# Redesigning a minibinder against a bacterial mRNA interferase, one variant at a time

The target is an mRNA interferase from bacteria, and the binder is a 69-residue minibinder.

Target sequence: MPSMISYSRGDVILVDIAFSGAVGHKRRPAVVISTDTFNSAGIKLIVSAITSNLTPPFRPGDSWLNDWRGAGLLKPSAVRGVGATVDKSEIIRKLGILSARDFAMIEDAIAEIPGFHR

Starting binder: MLSEKEAKKEAKKLFEANPFPSSLDLVIEFFKEQGYEEIAKILEDAKKGFKDEEKLRNAVEAYLEIYED

Co-folded model of the target and the binder:
């Protein structure tokens, strides 16, 4: 039986991947945004990167975290609206879970990128 | 002088080689000695901000593994 940990929406994970424009891999925190149905269906997750670079201006879809310590992060952080697909094998560890308030804000922000109606 | 990535790798070894919570104090001192005062302050603030010792330990360990090239 494969030794795969179950991941859920709102989980904060440490991943070893390139997100955008990078040469080589980075170890960065990210939040799982894909549904539990998607997550259990195979080896893929959809995640959004978490950054401690809070320099304005933010782009559409970006959200600041209110409770970043509760999520397992040491620094004030934001979630980037741009998502990425990762394999479960690229996950180093789980750090924590976003609060319901923070995840709801992220959901609303991300929905604006593809133009989904609320 | 160690880069931030190299310093974090050395700090992780120090953190794992020593019992928590004193291992965190050693890591903070290490970053101060290496000239990374901003990182030391982040870790000092974490000591004050986290209520759960096990969450603090996990968050520090994860932080030492976060790097960009």
């Amino acid at each position: 039986m494969p030794s795969m940990i179950s991941y859920s929406r709102g989980d904060v994970i440490l991943v070893d991947i390139a997100f955008s424009g990078a040469v080589g891999h980075k170890r960065r925190p990210a939040v799982v945004i894909s549904t539990d149905t998607f997550n259990s269906a195979g080896i893929k997750l959809i995640v959004s990167a978490i950054t401690s670079n809070l320099t304005p201006p933010f782009r559409p879809g970006d959200s600041w975290l209110n409770d970043w310590r509760g999520a397992g992060l040491l620094k004030p952080s934001a979630v980037r609206g741009v998502g990425a697909t990762v394999d479960k094998s690229e996950i180093i560890r789980k750090l924590g879970i976003l609060s319901a308030r923070d995840f709801a804000m992220i959901e609303d922000a991300i929905a604006e990128i593809p133009g989904f109606h609320r | 002088m160690l880069s931030e990535k190299e310093a974090k790798k050395e700090a992780k070894k120090l953190f794992e080689a020593n019992p928590f919570p004193s291992s965190l104090d050693l890591v903070i001192e290490f970053f101060k000695e290496q000239g990374y005062e901003e990182i030391a302050k982040i870790l000092e603030d974490a000591k004050k901000g986290f209520k759960d010792e096990e969450k603090l330990r996990n968050a520090v360990e994860a932080y030492l593994e976060i790097y960009e090239d």

Everything reported here about structure or binding was computed by a model, not measured at the bench, so whether any of these designs really binds is unknown.

## 1. Gly49Arg + Ile66Gly

Introduce Gly49Arg + Ile66Gly and what you got was a predicted improvement in binding. At the end of the binder's third helix, Gly49 had only grazed the target's Arg69. Arg49 packed against that residue and its side chain hydrogen-bonded to the backbone of the target's Arg69 and Leu73, despite the like charge nearby. In the C-terminal loop, Ile66 gave up its packing on the target's Pro29, while Gly66 made a backbone hydrogen bond to Lys26. The whole pose shifted, so the credit can't be divided. Both changes were carried into the new parent.

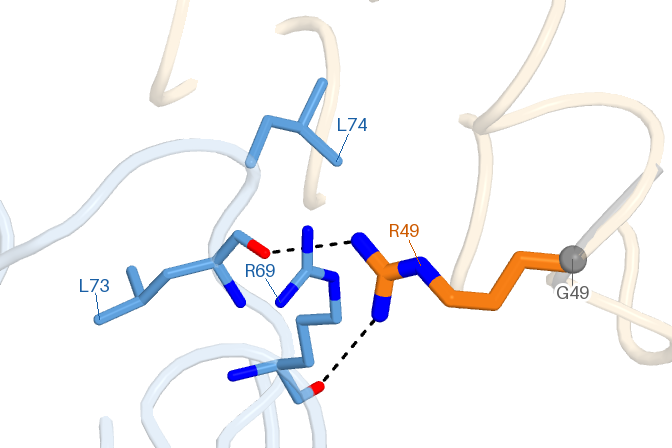
Gly49Arg, with the old side chain in gray, the new one in orange and the target's Arg69, Leu73 and Leu74 in blue; the old binder is laid onto the new pose. Only one of the repeated predictions is pictured each time, with dashes for its possible hydrogen bonds; the text goes by what most predictions agree on, which may be fewer bonds.

## 2. Tyr67Trp

Against the parent, the Tyr67Trp variant lost heavily on predicted affinity. Tyr67, in the binder's C-terminal loop, lay against the target's Pro29, Ile50, Thr51 and Ser52 and hydrogen-bonded to Ser77. Trp67 kept that packing, added Lys75, and held the backbone hydrogen bonds to Thr51 and Ser52, but the bond to Ser77 was gone. The likely reason is the missing hydroxyl, which tryptophan's larger ring system doesn't replace. The parent kept Tyr67.

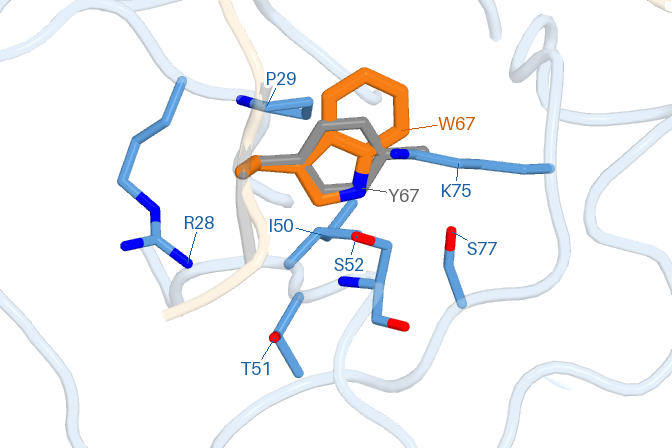
Tyr67Trp beside the target's Arg28, Pro29, Ile50, Thr51, Ser52, Lys75 and Ser77.

## 3. Ala62Lys + Glu68Asn

Predicted binding with Ala62Lys + Glu68Asn worsened by a wide margin. Ala62, on the binder's fourth helix, had packed on the target's Leu95, and the backbone of Glu68 had hydrogen-bonded to Thr51 and Asn53. The model could not place either replacement reliably. A long, charged lysine is plausibly a poor substitute for a small alanine against a leucine, but the pair doesn't show which change did the damage. Neither was kept.

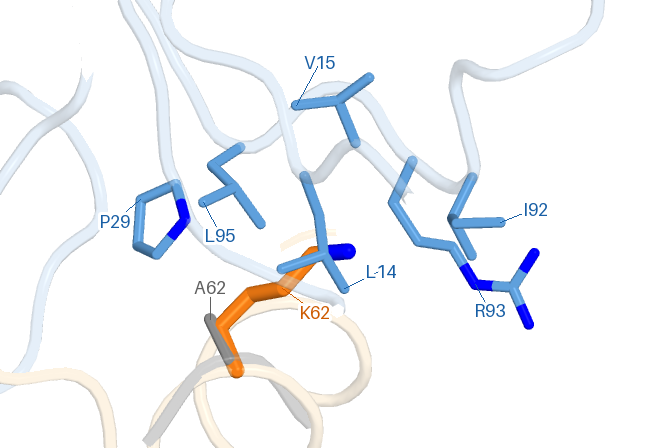
Ala62Lys near the target's Leu14, Val15, Pro29, Ile92, Arg93 and Leu95, with the variant laid onto the earlier design's pose.

## 4. Arg49Phe + Lys55Leu

Benchmarked against the parent, the Arg49Phe + Lys55Leu variant was predicted to rank higher for binding. Phe49 gave up the arginine's hydrogen bonds to the target's backbone, and with them the like charge beside Arg69. It packed on the target's Arg69 and Gly70 instead. On the fourth helix, Lys55 had made no lasting contact, and Leu55 lightly touched the target's Lys94 and Leu95. Removing two positive charges next to a basic surface may have helped, though the changes were not separated. Both became part of the parent.

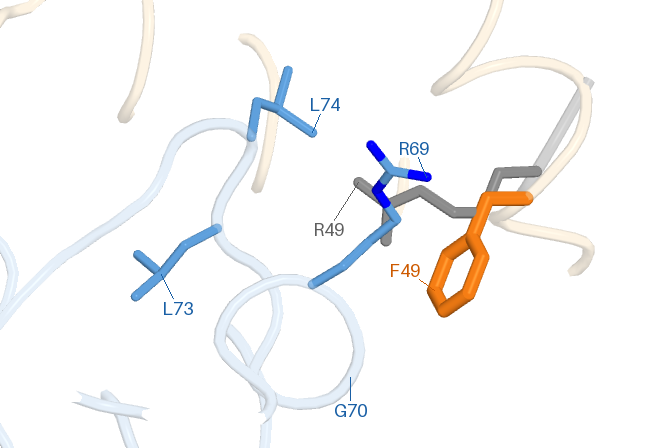
Arg49Phe beside the target's Arg69, Gly70, Leu73 and Leu74.

## 5. Glu65Asp + Tyr67Phe

Predicted change in binding for Glu65Asp + Tyr67Phe: a large decrease. Glu65, on the fourth helix, had packed on the target's Arg27; the shorter Asp65 formed a salt bridge with Arg93 instead. Phe67 retained Pro29 and gained Arg27, but lost the rest of tyrosine's packing and its hydrogen bonds to Thr51, Ser52 and Ser77. The pose moved too. Phenylalanine has no hydroxyl to bond with Ser77, which probably contributed, but the pair leaves the shares unclear. The parent was unchanged.

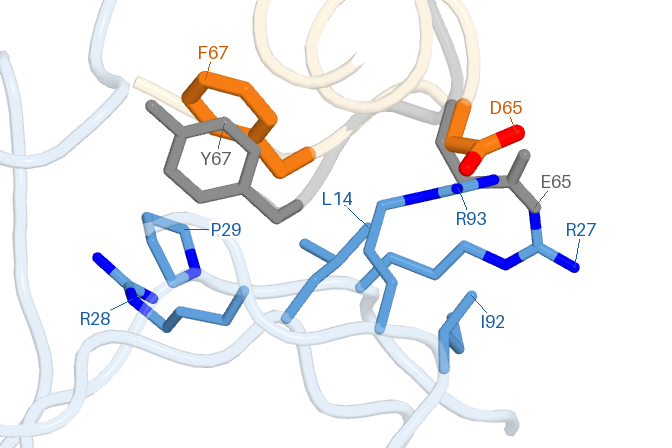
Tyr67Phe and Glu65Asp near the target's Leu14, Arg27, Arg28, Pro29, Ile92 and Arg93, with the old binder laid onto the new pose.

## 6. Ala59His

A quick pass on Ala59His: it seemed to hurt predicted binding badly. Ala59 sits on the fourth helix, where its small side chain packed on the target's Leu74. The model found no dependable position for His59. Size and polarity both count against histidine in a spot that had held a methyl group against a leucine, so a poor fit is a reasonable inference. Ala59 stayed.

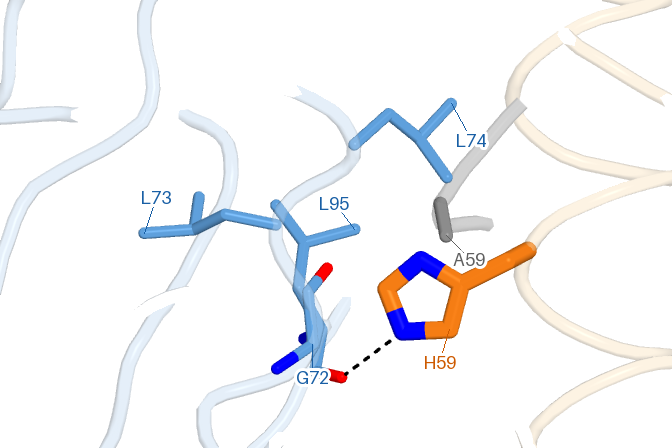
Ala59His beside the target's Gly72, Leu73, Leu74 and Leu95.

## 7. Tyr67Gly

Introduce Tyr67Gly and what you got was a steep predicted decline in binding. The parent's tyrosine packed on the target's Pro29, Ile50, Thr51, Ser52 and Lys75, with hydrogen bonds to Thr51, Ser52 and Ser77. Gly67 made only faint contact with Arg27 and Arg28. The pose shifted, and the binder's Ile42 picked up Leu74 and Lys75, evidently too little to compensate. With no side chain, glycine could not fill tyrosine's place. The variant was dropped.

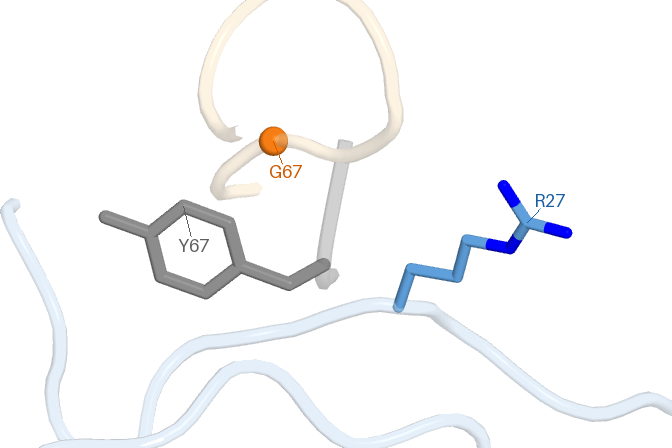
Tyr67Gly near the target's Arg27, with the old binder laid onto the new pose.

## 8. Ala46Arg + Arg57Met

Against the parent, the Ala46Arg + Arg57Met variant lost on predicted affinity, and by a lot. Ala46, on the third helix, had packed on the target's Leu74. Arg57, on the fourth, had sat close to the target's Arg93, like charge facing like. Neither new side chain could be placed with confidence. A bulky, charged arginine looks ill-suited to the space alanine filled against Leu74, but the effect of Arg57Met alone remains unknown. The parent kept both original residues.

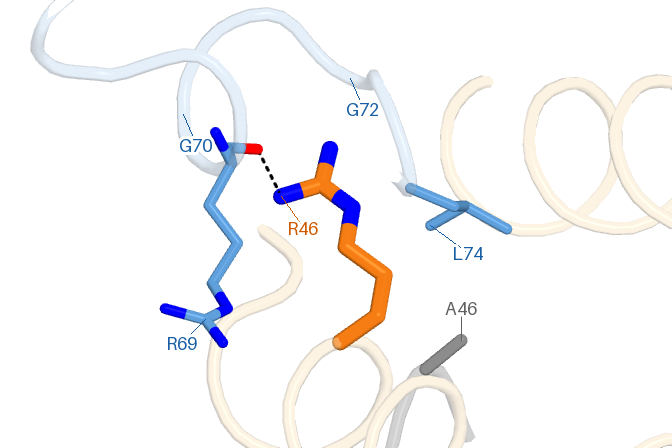
Ala46Arg beside the target's Arg69, Gly70, Gly72 and Leu74.

## 9. Ala59Leu

Predicted binding with Ala59Leu worsened sharply. Here the replacement actually touched more of the target: Leu59 packed on Gly72, Leu74 and Leu95, where Ala59 had met only Leu74. But the pose shifted, and the binder's Ala46 lost Leu74 while its Glu61 lost Leu14. The extra bulk probably could not be accommodated without disturbing neighboring contacts. Alanine remained in the parent.

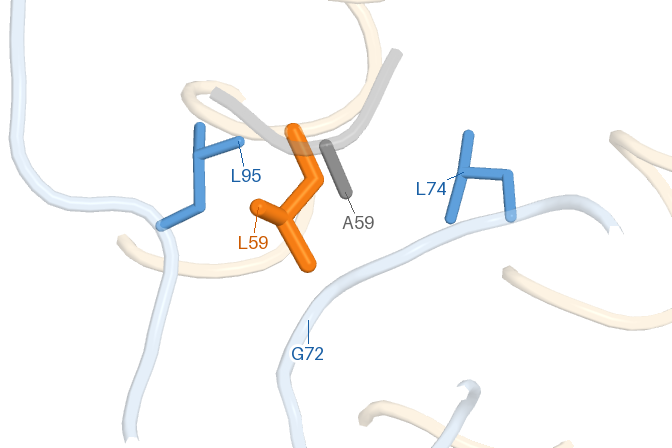
Ala59Leu beside the target's Gly72, Leu74 and Leu95.

## 10. Asn58Asp + Tyr67Thr

Benchmarked against the parent, the Asn58Asp + Tyr67Thr variant was predicted to rank far lower for binding. Asn58, on the fourth helix, had packed on the target's Arg93, its side chain hydrogen-bonding to the backbone of Lys94. Tyr67 had its usual broad set of contacts around Pro29, Thr51 and Ser77. Neither replacement settled into a trustworthy position. Threonine is much smaller than tyrosine and lacks its ring, a likely handicap, but the role of Asn58Asp can't be isolated. Neither change went forward.

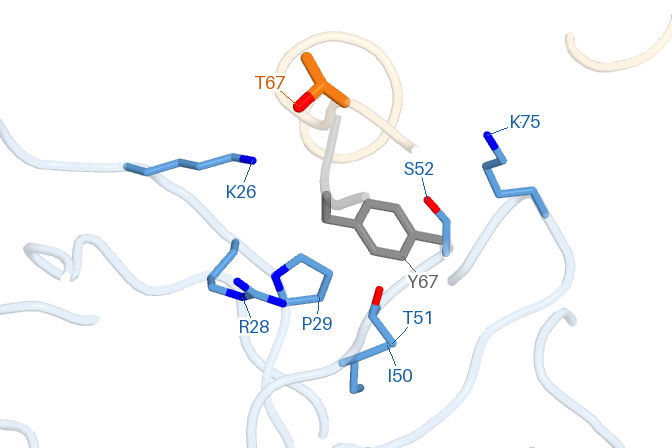
Tyr67Thr near the target's Lys26, Arg28, Pro29, Ile50, Thr51, Ser52 and Lys75, with the variant laid onto the earlier design's pose.

## 11. Phe50His

Predicted change in binding for Phe50His: a large decrease. Phe50, in the loop after the third helix, had packed on the target's Gly72 and Leu74. His50 kept Gly72, added Arg69, and hydrogen-bonded through its side chain to Arg69's backbone, but it no longer reached Leu74. Elsewhere, the binder's Glu61 lost its salt bridge with Arg27. Histidine's more polar ring is probably a weaker match for the greasy Leu74. Phe50 was retained.

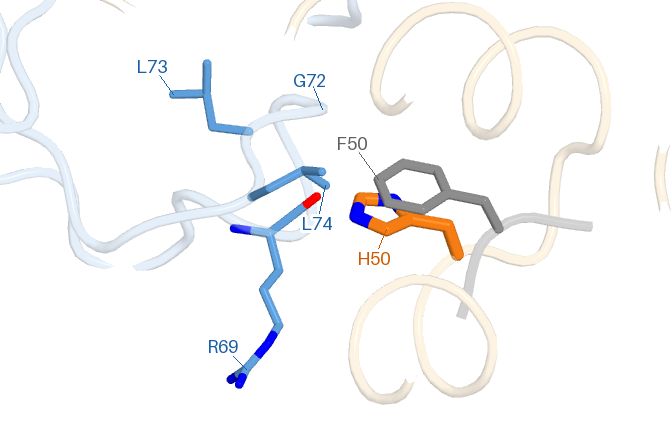
Phe50His beside the target's Arg69, Gly72, Leu73 and Leu74.

## 12. Tyr67Phe + Glu68Pro

A quick pass on Tyr67Phe + Glu68Pro: it seemed to hurt predicted binding severely. Phe67 packed on the target's Leu14, Arg27, Arg28 and Pro29, leaving behind tyrosine's hydrogen bonds and its contacts with Ile50, Thr51 and Ser52. Pro68 packed on Thr51, Ser52 and Lys75, but the salt bridge between Glu68 and Lys75 disappeared, as it must when an acid becomes an uncharged residue. The pose shifted, and the two effects can't be separated. The parent stood.

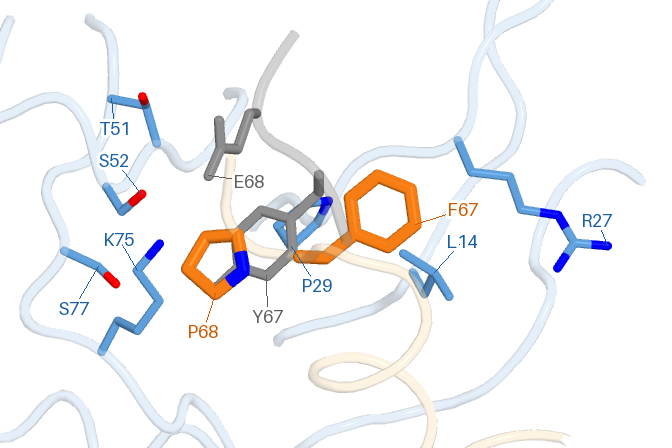
Tyr67Phe and Glu68Pro near the target's Leu14, Arg27, Pro29, Thr51, Ser52, Lys75 and Ser77, with the old binder laid onto the new pose.

## 13. Leu43Phe + Phe49Tyr

Introduce Leu43Phe + Phe49Tyr and what you got was a marked predicted decline in binding. Both positions lie on the third helix. Phe43 packed on the target's Leu74, which Leu43 had only brushed, while Tyr49 kept Arg69 but lost Gly70. The pose shifted, and the binder's Ala46 came away from Leu74. Added bulk at position 43 may have forced that movement, but the contacts don't settle which change mattered more. Neither was adopted.

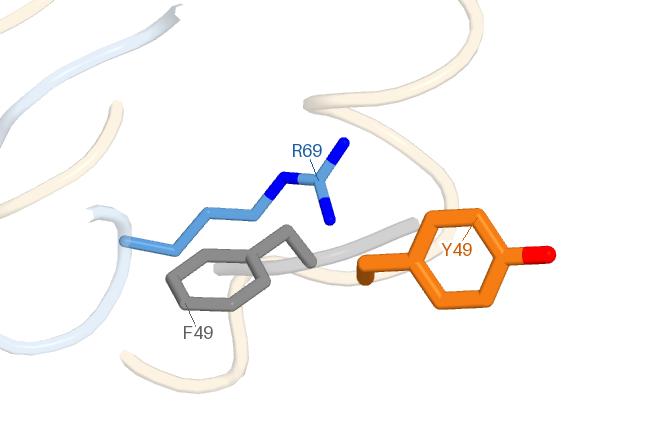
Phe49Tyr beside the target's Arg69, with the old binder laid onto the new pose.

## 14. Glu68Gln

Against the parent, the Glu68Gln variant lost decisively on predicted affinity. Glu68 had formed a salt bridge with the target's Lys75, and its backbone had hydrogen-bonded to Thr51. Gln68 could not be placed reliably. Glutamine is nearly the same size as glutamate but carries no charge, so the lost attraction to lysine is the natural suspect. Glu68 stayed in the parent.

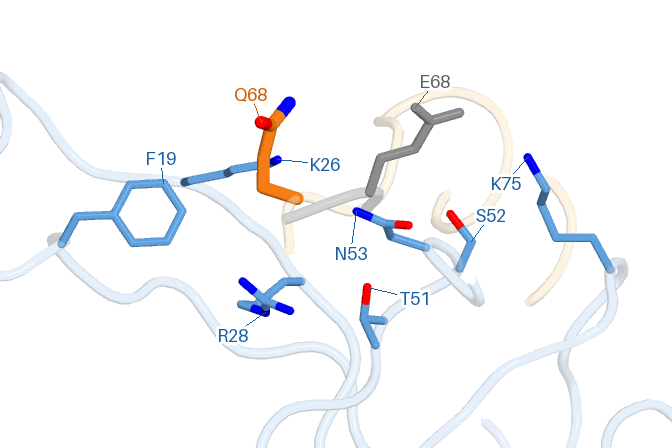
Glu68Gln near the target's Phe19, Lys26, Arg28, Thr51, Ser52, Asn53 and Lys75, with the variant laid onto the earlier design's pose.

## 15. Lys8Gln

Predicted binding with Lys8Gln improved. Lys8, on the binder's first helix, had sat near the target's Lys75, positive beside positive. Gln8 made no lasting contact at all. The binder's Glu61 also lost its salt bridge with Arg27, so the gain did not come from a longer list of contacts; relief of the charge repulsion is the likelier explanation. Gln8 joined the parent.

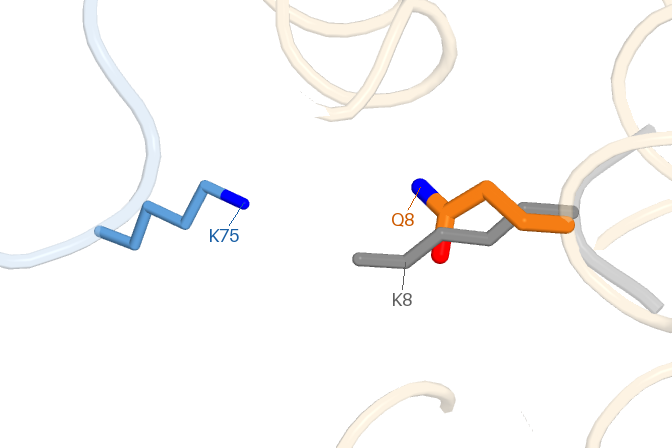
Lys8Gln near the target's Lys75.

## 16. Leu43Ile

Benchmarked against the parent, the Leu43Ile variant was predicted to rank about equally for binding. Leu43 had only skimmed the target's Leu74, and Ile43 made no steady contact. The backbone of the binder's Glu68 gained a hydrogen bond to Ser52. Swapping one greasy side chain for another of the same size at the interface's fringe would be expected to matter little. The parent kept Leu43.

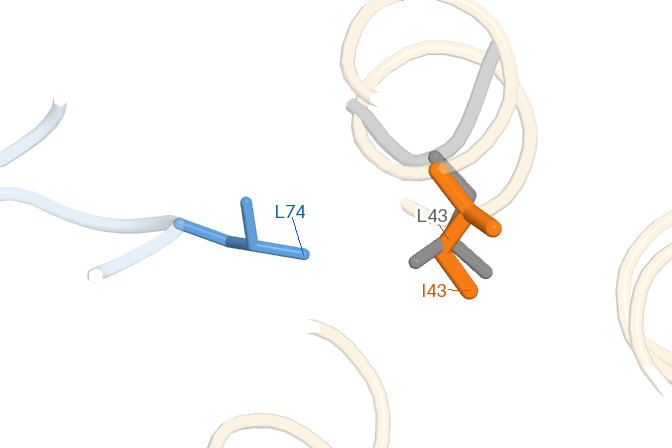
Leu43Ile near the target's Leu74.

## 17. Phe49Gly + Glu65Met

Predicted change in binding for Phe49Gly + Glu65Met: a decrease. Gly49 lost phenylalanine's packing on the target's Arg69 and Gly70. Met65 still packed on Arg27 but, being uncharged, could not keep glutamate's salt bridge with it. The binder's Glu61 formed a salt bridge to Arg27 instead, perhaps a partial replacement. Either loss could account for the result. Both changes were discarded.

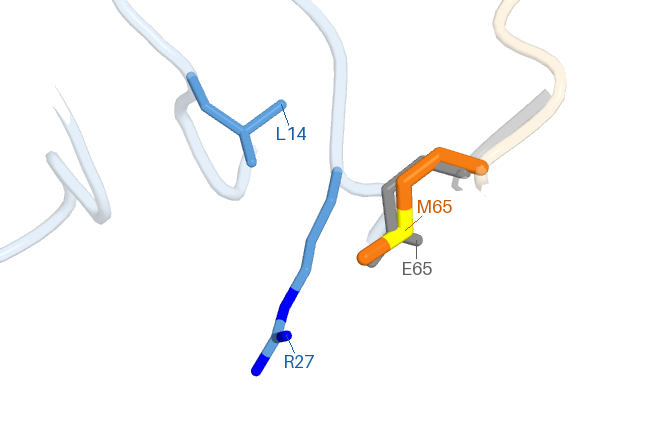
Glu65Met beside the target's Leu14 and Arg27.

## 18. Tyr63Phe + Glu65Met

A quick pass on Tyr63Phe + Glu65Met: it seemed to hurt predicted binding greatly. On the fourth helix, Phe63 packed on the target's Leu74 and Lys75 just as Tyr63 had. Met65 again kept its packing on Arg27 without the salt bridge. That lost charge pairing is the visible difference, yet the contacts don't fully explain so large a drop, and Tyr63Phe was never tried alone. The parent was left as it was.

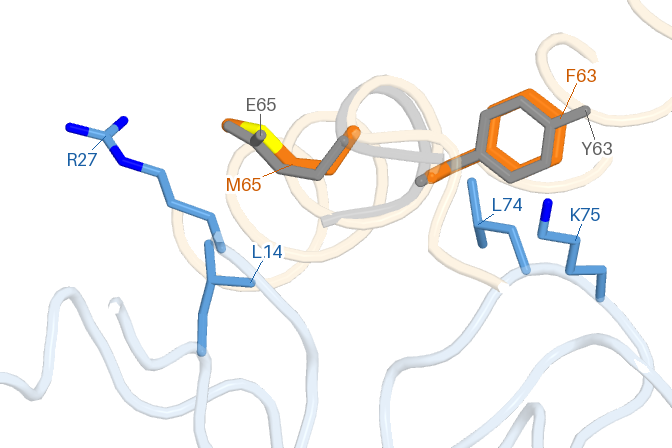
Tyr63Phe and Glu65Met beside the target's Leu14, Arg27, Leu74 and Lys75.

## The final design

The best design overall was the parent that emerged from the Lys8Gln trial. It differs from the start by Lys8Gln, Gly49Phe, Lys55Leu and Ile66Gly, and is predicted to bind far better than the starting binder.

Final binder: MLSEKEAQKEAKKLFEANPFPSSLDLVIEFFKEQGYEEIAKILEDAKKFFKDEELLRNAVEAYLEGYED

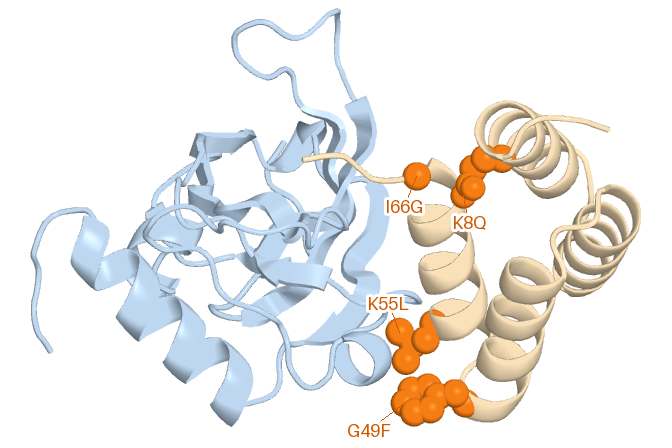
The whole final complex, with the target in pale blue, the binder in pale orange and the side chains that differ from the start as orange spheres.

## What this target wants from a binder

The predictions favor a tyrosine at position 67, set among the target's Pro29, Ile50, Thr51, Ser52, Lys75 and Ser77. Tryptophan and glycine each failed there alone, and phenylalanine and threonine failed in pairs. Next to it, position 68 favors glutamate, whose charge suits the target's lysines; even glutamine was predicted to be far worse.

Around the target's Leu74, the predictions favor a close, greasy fit: phenylalanine at 50 and a small alanine at 59, where both histidine and leucine lost. Alanines at 46 and 62 look similarly sensitive to bulk and charge, though only paired changes tested them. Phenylalanine at 49 did well against Arg69 and Gly70, again only in combination, and Glu65 seems worth keeping near Arg27. Position 43, at the edge, tolerated leucine or isoleucine.

This face of the target is rich in lysine and arginine, so avoid needless positive charge on the binder, as Lys8Gln suggests. The rule isn't absolute, since Arg49 arrived in an improved pair before phenylalanine replaced it. Finally, don't judge a change by added contacts alone: Trp67 and Leu59 each touched more of the target, and both were predicted to bind far worse.